# Mutating an antibody Fv against a transcriptional repressor

The starting design was an antibody Fv, modelled with loops from both chains resting on a transcriptional repressor. Every structure here was predicted, and each effect on binding comes from a calculation on the interface rather than from an experiment.

Target, possibly one domain of the protein: MTDSKGVDAGLLQTRYRLTKQRAAILRALEDGAHLTAEAIHERVRAELPAVSLGTIYRTLDILRAIGLVQVFAHGGAARYEAALDKHHHLVCVACNEIVNVPAPQVAALALAIAQDNRYSGVDATLTVNGRCARCAGLARNGTGGD

Starting Fv: VH: QVQLQESGPGLVKPSETLSLTCTVSGFISNKYSYHWVRQAPGKGLEWLGVIYLSTYPIYNTPFTSRLTISVDTSKNQFSLKLSSVTAADTAVYYCARGPSQSLDHWGQGTLVTVSS VL: EIVLTQSPDFQSVTPKEKVTITCRASQSVIINLHWYQQKPDQSPKLLINYAFLTRSGIPSRFSGSGSGTDFTLTINSLEAEDAATYYCQQSESEPWTFGQGTKLEIK

This is the structural model for those sequences.
Amino acid sequence: MTDSKGVDAGLLQTRYRLTKQRAAILRALEDGAHLTAEAIHERVRAELPAVSLGTIYRTLDILRAIGLVQVFAHGGAARYEAALDKHHHLVCVACNEIVNVPAPQVAALALAIAQDNRYSGVDATLTVNGRCARCAGLARNGTGGD
Amino acid sequence: QVQLQESGPGLVKPSETLSLTCTVSGFISNKYSYHWVRQAPGKGLEWLGVIYLSTYPIYNTPFTSRLTISVDTSKNQFSLKLSSVTAADTAVYYCARGPSQSLDHWGQGTLVTVSS
Amino acid sequence: EIVLTQSPDFQSVTPKEKVTITCRASQSVIINLHWYQQKPDQSPKLLINYAFLTRSGIPSRFSGSGSGTDFTLTINSLEAEDAATYYCQQSESEPWTFGQGTKLEIK
């Protein structure tokens, strides 16, 4: 019996089998980091001193293909993030800052809407576009910010 | 590195309200979720609930009628109130923070004893 | 509610041994299973995220594996400082739950 994605059983097993390089990259991306490949390379070299930037790019391509990493543009450069769980985004429309939002209630809302309309197998993604405090023209005092 | 610190009375009488505050050394941010976890003496960890800045709190089912978790961003604090306590509520109470689905920073814990 | 059952409850271990702790979930948590270490009179410390991803700063002797319902924490060469209680935690569904704990003591 296949799931709704067909032959996904083999891909799921690949997705969860990590080499040393793949695990090191995912650790570099912990805690919602949004990094360039070069920044990932520098962090990974602390664990794997001989790793090349080329290896980083190839490994990121693999991780993207199996769904453990996402890539997006920010300020003309590709940035990478871990995609180990479902999360949502706050996006500043002025500076393009992206903040991960752990909004578990979105899944509950999506399920309720789907049940009301007799849908099944639902998936929901929330992106909230707005202006961050800095870009909204709020002067930052010495207490820090978002 | 962020630090979390619980504060509040260590002794609470049965039927009264247990009230604790967690102070975050940096600032409370919408990038993280803020949790309360407790541990009765000699027992395991029990998740009480979570609050996100952008939404209402979520509580563990047995506590939905007695537990309130709130946040005061101006003081960099989040709080727990547990009403109608009994001896079964005696525990070490931890506040904790996580960016996603786990708890990466914990307070030192504070023992609250429920006793006459 | 998803119940997590750890095994063993207690283990007396010799330094340098390989130690294996298991966590079984009452229903699939996919990879949303995390491991914590708690030393006596201390707060818990996150060791492993998502079944297999060891946190930055955690010694390489710690590793995790598994998916679905069956998970393992391995300490490949136990050190004396690893004497602690270990907990698994799932985040697949609310409420979040912890296993009952596995206490490791040094012989």

Numbering is sequential along each chain, and antibody residues are marked VH or VL.

VL CDR2 supplied much of the starting interface. VL Y50 lay against target L84 and D85, VL F52 against target Y16 and L18, and VL L53 along a helix, while VL R55 and S56 met the acidic loop containing target E30 and D31. VH CDR3 reached target D31 and D85, and VH K31 and Y52 touched target V99 and P102, respectively. Each mutant was built from, and compared with, the best design so far, called the incumbent.

## 1. VH S100D

VH S100D underperformed the starting design in silico. This CDR3 serine had hydrogen-bonded to target D85, whereas the mutant could not be placed reliably. Aspartate probably suited the site poorly because it replaced a hydrogen-bond donor with a negative charge beside another acid.

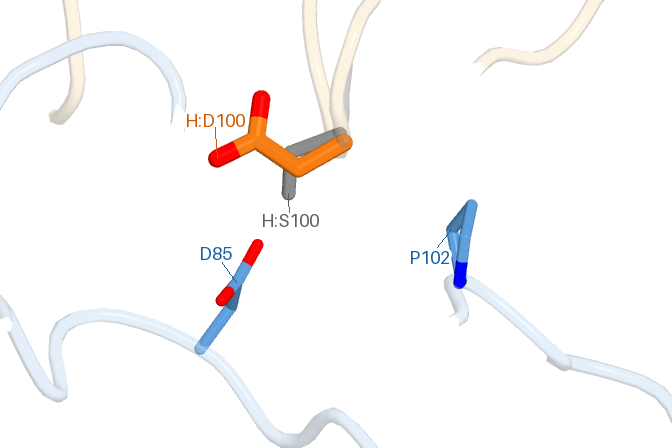
VH S100D overlaid on the earlier pose, with the old side chain gray, the new one orange, and target D85 and P102 blue. Throughout, dashed lines are the polar contacts of just the one model drawn; the discussion ignores those that don't recur across predictions.

## 2. VH N30W

With VH N30W in CDR1, the mutant outperformed the starting design in silico and became the incumbent. Asparagine had grazed target L90, V99, N100 and P102. Tryptophan only brushed target V101 and P102, and the pose shifted. The large ring may have favored a different seating, but such faint contacts did not explain the gain.

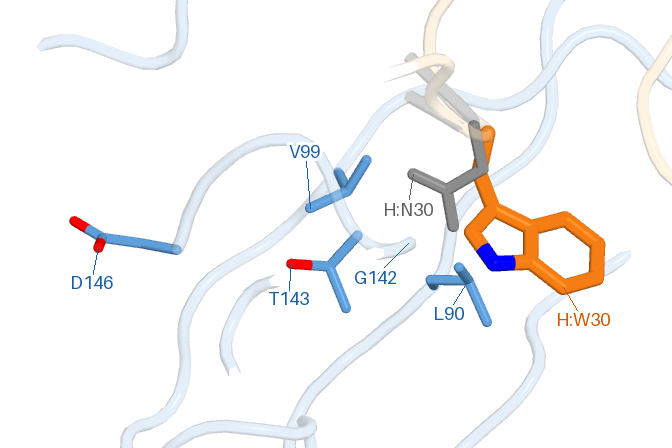
VH N30W with target L90, V99, G142, T143 and D146.

## 3. VH K31H

The neighboring mutation VH K31H underperformed in silico and was dropped. Histidine rested against the target's strand residue V99, as lysine had, although the Fv moved. A rigid ring may have fitted less comfortably, but no lost contact accounted for the result.

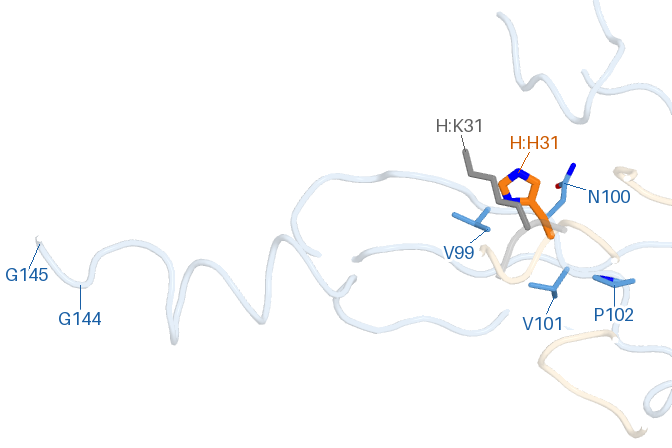
VH K31H with target V99 through P102.

## 4. VH K31M, P99Y and Q101R

Combining VH K31M, P99Y and Q101R gave a mutant that greatly underperformed in silico. The original residues had leaned on target V99, D31 and D85, respectively, and no dependable pose emerged after their replacement. Exchanging a constrained proline for bulky tyrosine could have reshaped CDR3, although the three effects were inseparable.

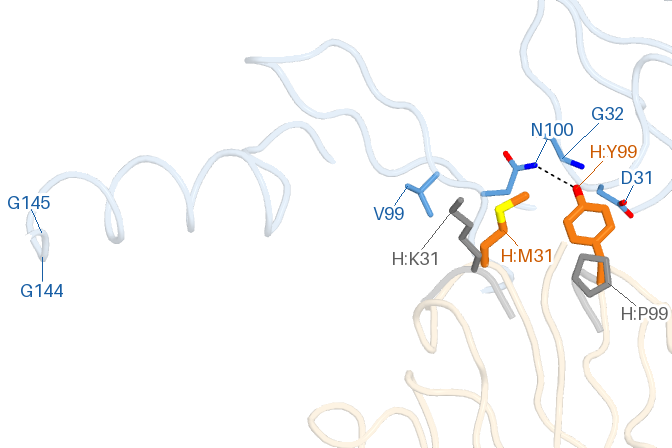
VH K31M and P99Y with target D31, G32, V99 and N100.

## 5. VH I58T, VL I31E and VL S56L

VH I58T with VL I31E and S56L underperformed by a wide margin in silico, and its placement was uncertain. In the incumbent, VH I58 had no consistent contact, VL I31 skimmed target L12 and L84, and VL S56 hydrogen-bonded to target E30. Either putting a charge near leucines or removing the serine hydroxyl might have hurt.

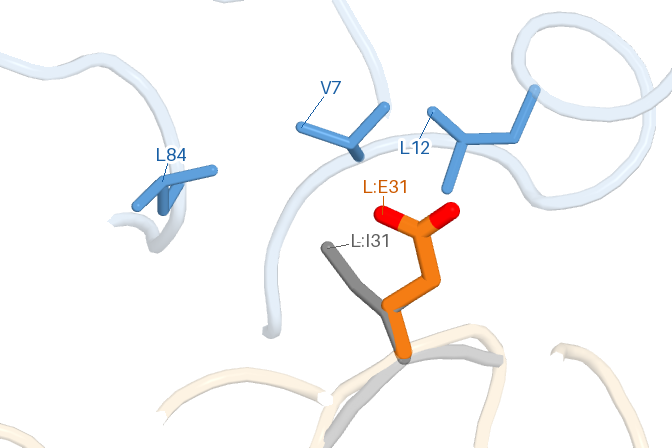
VL I31E overlaid on the earlier pose, with target V7, L12 and L84.

## 6. VH F27L, VL N32D and VL S56R

The mutant carrying VH F27L, VL N32D and VL S56R markedly underperformed in silico. VH F27 had rested on target G144, VL N32 had grazed target L84, and VL S56 had bonded to target E30. Arginine can pair with glutamate, but this combination yielded no trustworthy structure in which to check for that pairing.

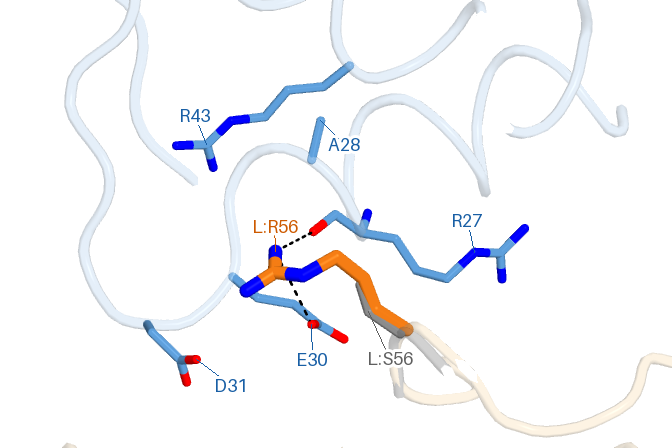
VL S56R with target R27, A28, E30, D31 and R43.

## 7. VH S29K, VL S56I and VL S93D

Together, VH S29K, VL S56I and VL S93D underperformed heavily in silico, leaving the pose unresolved. VH S29 had only brushed target G144, and VL S93 had no regular partner. Isoleucine could not reproduce the hydroxyl of VL S56 beside target E30, though the two new charges might also have mattered.

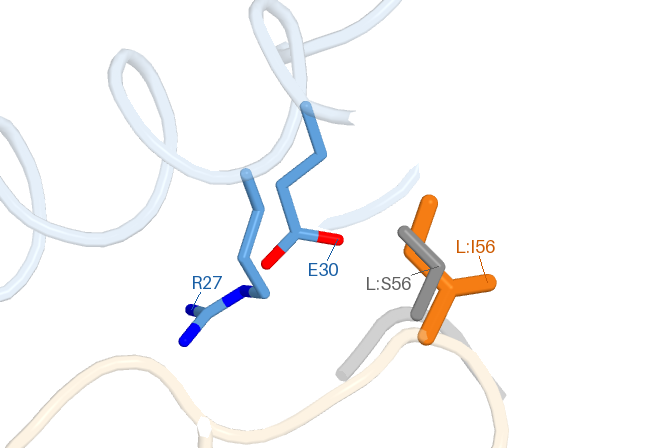
VL S56I with target R27 and E30.

## 8. VH S29G, VL S56G and VL S93L

At the same positions, VH S29G, VL S56G and VL S93L also greatly underperformed in silico. No reliable arrangement was found. Glycine left VL position 56 without a side chain to offer target E30, and both glycines may have loosened their loops. Because VL S56 was never changed alone, its importance remained an inference.

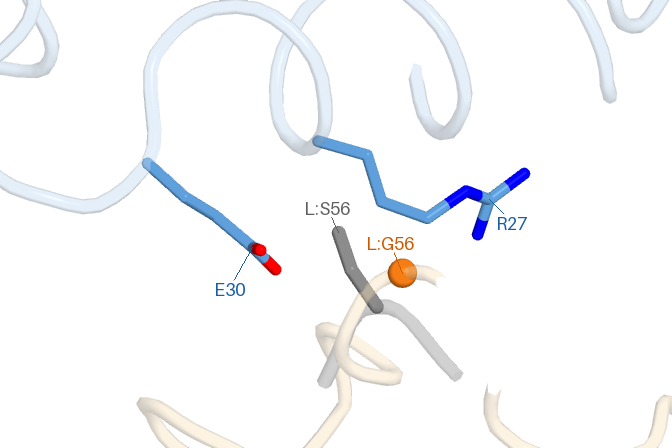
VL S56G with target R27 and E30.

## 9. VL I30K

VL I30K roughly matched the incumbent in silico and was not kept. The CDR1 isoleucine had lightly touched target D3 and V7, while lysine found no lasting partner. The pose shifted, bringing VL F52 against target L12, which may have offset any small loss.

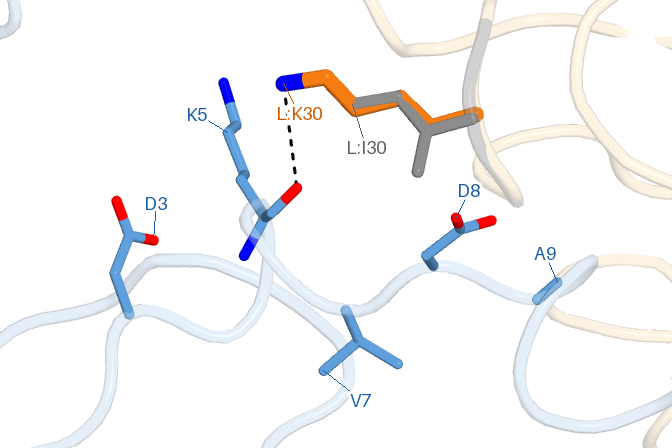
VL I30K with target D3, K5, V7, D8 and A9.

## 10. VH F27Q, K31T and L53G

VH F27Q, K31T and L53G jointly outperformed the incumbent in silico, and all three were carried forward. VH Q27 gave up phenylalanine's contact with target G144, while VH T31 kept target V99 and added N100. Neither residue at VH position 53 engaged the target consistently, but the Fv moved and VH Y56 settled against the target's helical P104 and Q105. Glycine may have given CDR2 room to approach, although no mutant isolated its effect.

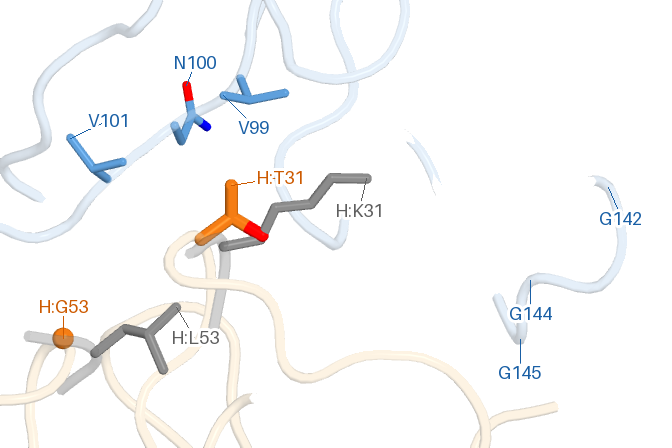
VH K31T and L53G with target V99, N100, V101 and G144.

## 11. VH Y56S

In silico, VH Y56S underperformed the new incumbent by a large margin. Tyrosine had covered target P104 and Q105, whereas serine held no steady contact and the pose changed. Aromatic rings stack well against proline, so the lost ring surface was the likely cause.

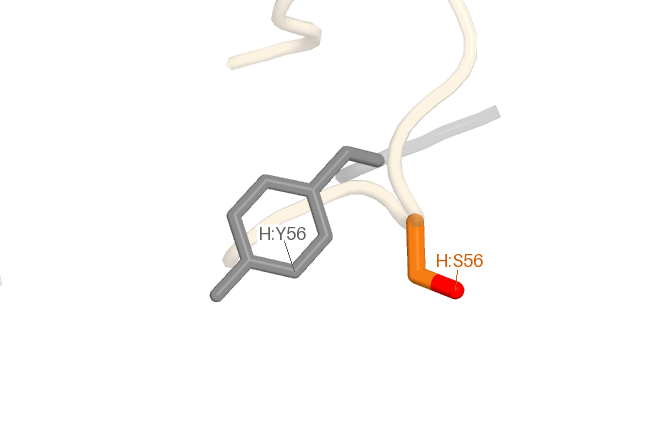
VH Y56S with the old binder overlaid on the new pose and no target residue close enough to draw.

## 12. VH Q27F, VH Q101S and VL R55A

Introducing VH Q27F, VH Q101S and VL R55A made the design underperform severely in silico, with no well-defined pose. VH Q27 had lacked a stable partner, but VH Q101 had lain against target D85, and VL R55 had formed salt bridges with target E30 and D31. Removing the positive charge from that acidic loop was a plausible cause, though not tested separately.

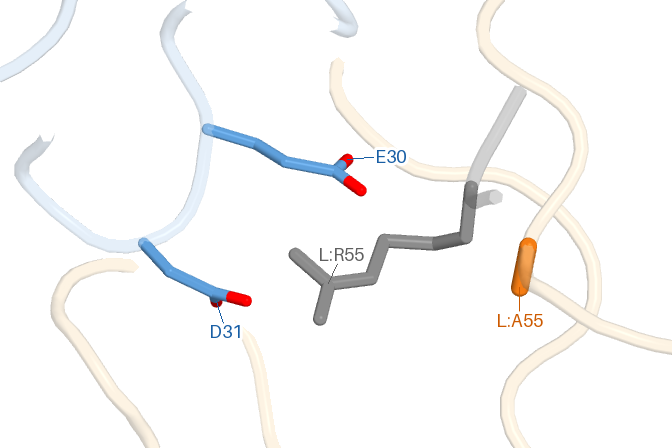
VL R55A with target E30 and D31.

## 13. VH Q27F, T31K and D104K

The combination of VH Q27F, T31K and D104K outperformed in silico and became the incumbent. The first two mutations restored starting residues: VH position 27 still had no consistent contact, and VH K31 touched target V99 without threonine's contact to N100. In CDR3, VH D104 had sat near the like-charged target D31, whereas lysine lay against it and formed a salt bridge. Turning repulsion into attraction was the likeliest explanation, although the reversions could have contributed.

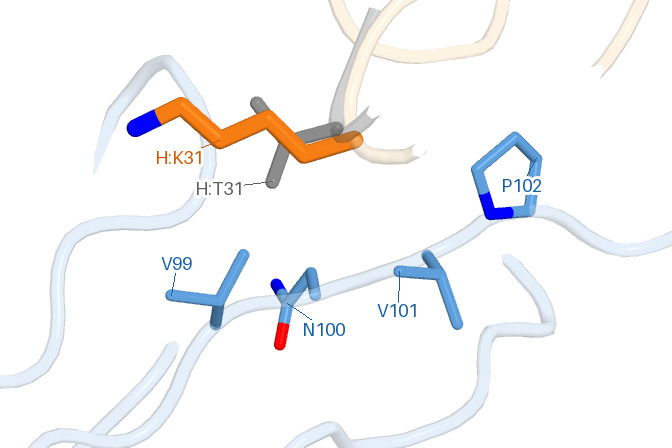
VH T31K with target V99 through P102.

## 14. VL L53D

On its own, VL L53D greatly underperformed in silico. The CDR2 leucine had nestled against target L26 on a helix, and the mutant could not be positioned with confidence. Aspartate probably both lost that hydrophobic contact and brought a charge that was costly to bury.

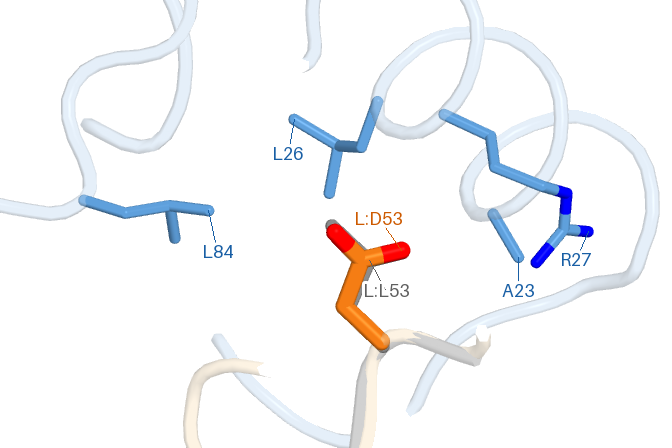
VL L53D overlaid on the earlier pose, with target A23, L26, R27 and L84.

## 15. VH K31W, VL Y50R and VL E92D

VH K31W with VL Y50R and E92D underperformed sharply in silico, and the new contacts could not be determined. Previously, VH K31 had touched target V99, VL Y50 had covered target L84 and D85 while hydrogen-bonding to the latter, and VL E92 had formed a salt bridge with target K5. Added bulk, a lost phenol ring or a shorter acid could each have been responsible.

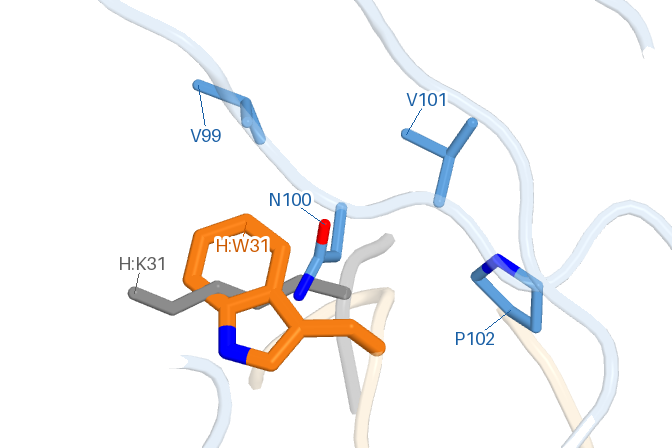
VH K31W with target V99 through P102.

## 16. VH Y52F

Removing a hydroxyl through VH Y52F produced a mutant that underperformed in silico. Both rings lay against target P102 and P104, so the contacts left the difference unexplained. Even a conservative mutation carried a predicted cost here.

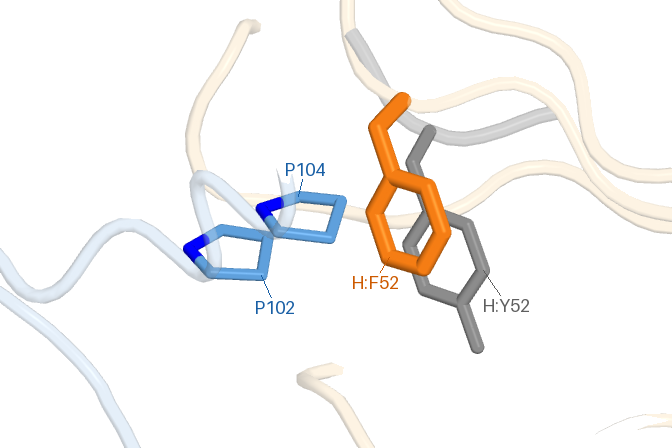
VH Y52F with target P102 and P104.

## 17. VH K104Y, VL N32Y and VL T54Q

The mutant with VH K104Y, VL N32Y and VL T54Q underperformed in silico and was set aside. VH Y104 traded lysine's salt bridge with target D31 for contact with target E30. VL Y32 gained a contact with target K86, while VL Q54 merely grazed target R27, where threonine had made a backbone hydrogen bond.

As the pose shifted, VH K31 paired with target D146 and VH Y32 hydrogen-bonded to target D31. However, VL Y50 lost its hydrogen bond to target D85, and VL R55 lost its salt bridges to target E30 and D31. The new contacts apparently did not repay those losses.

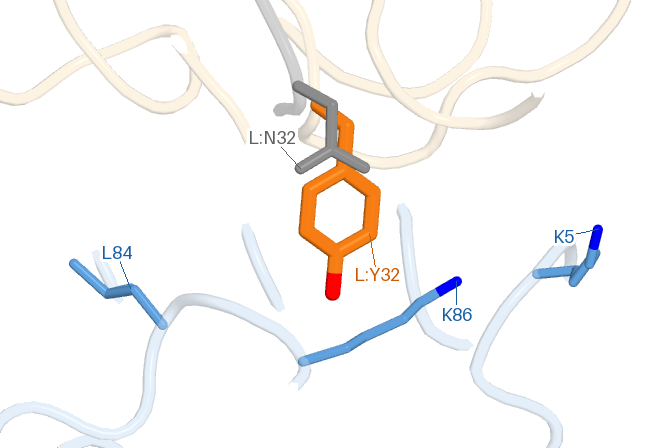
VL N32Y with target K5, L84 and K86.

## The final design and what the target wants

Mutant 13 was the overall best and far outperformed the start in silico, with a moderately confident predicted interface. Its net mutations were VH N30W, L53G and D104K.

Final Fv: VH: QVQLQESGPGLVKPSETLSLTCTVSGFISWKYSYHWVRQAPGKGLEWLGVIYGSTYPIYNTPFTSRLTISVDTSKNQFSLKLSSVTAADTAVYYCARGPSQSLKHWGQGTLVTVSS VL: EIVLTQSPDFQSVTPKEKVTITCRASQSVIINLHWYQQKPDQSPKLLINYAFLTRSGIPSRFSGSGSGTDFTLTINSLEAEDAATYYCQQSESEPWTFGQGTKLEIK

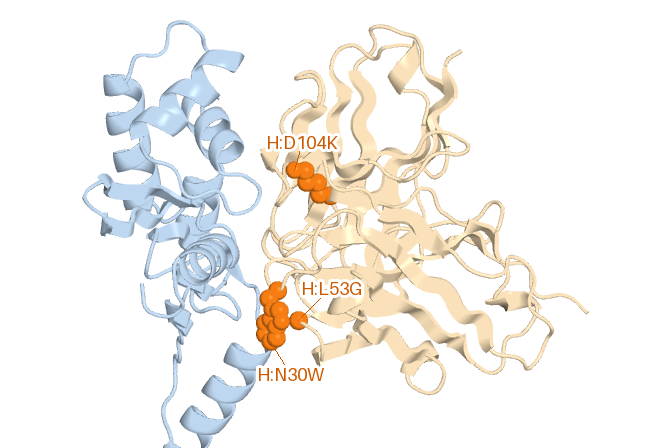
The final complex, with the target pale blue, the binder pale orange and side chains that differ from the start as orange spheres.

The predictions favor positive side chains, VL R55 and VH K104, facing target E30 and D31, with a small hydrogen-bonding residue at VL S56. At target D85 they favor the neutral hydroxyls of VH S100 and VL Y50. The less polar patches call for leucine at VL 53 against target L26, hydrophobic VL I31 and F52 around target Y16 and L18, and tyrosines at VH 52 and 56 over target P102, P104 and Q105. Tryptophan at VH 30 is also favored, as is glycine at VH 53 in combination, perhaps through how the Fv sits.

Single mutations give the clearest predicted warnings: avoid aspartate at VH 100 or VL 53, histidine at VH 31, and loss of the VH Y56 ring or the VH Y52 hydroxyl. Less directly, the combined mutants argue against replacing VL Y50, R55 or S56, or gaining new contacts at the expense of the bonds to the target's acidic loops.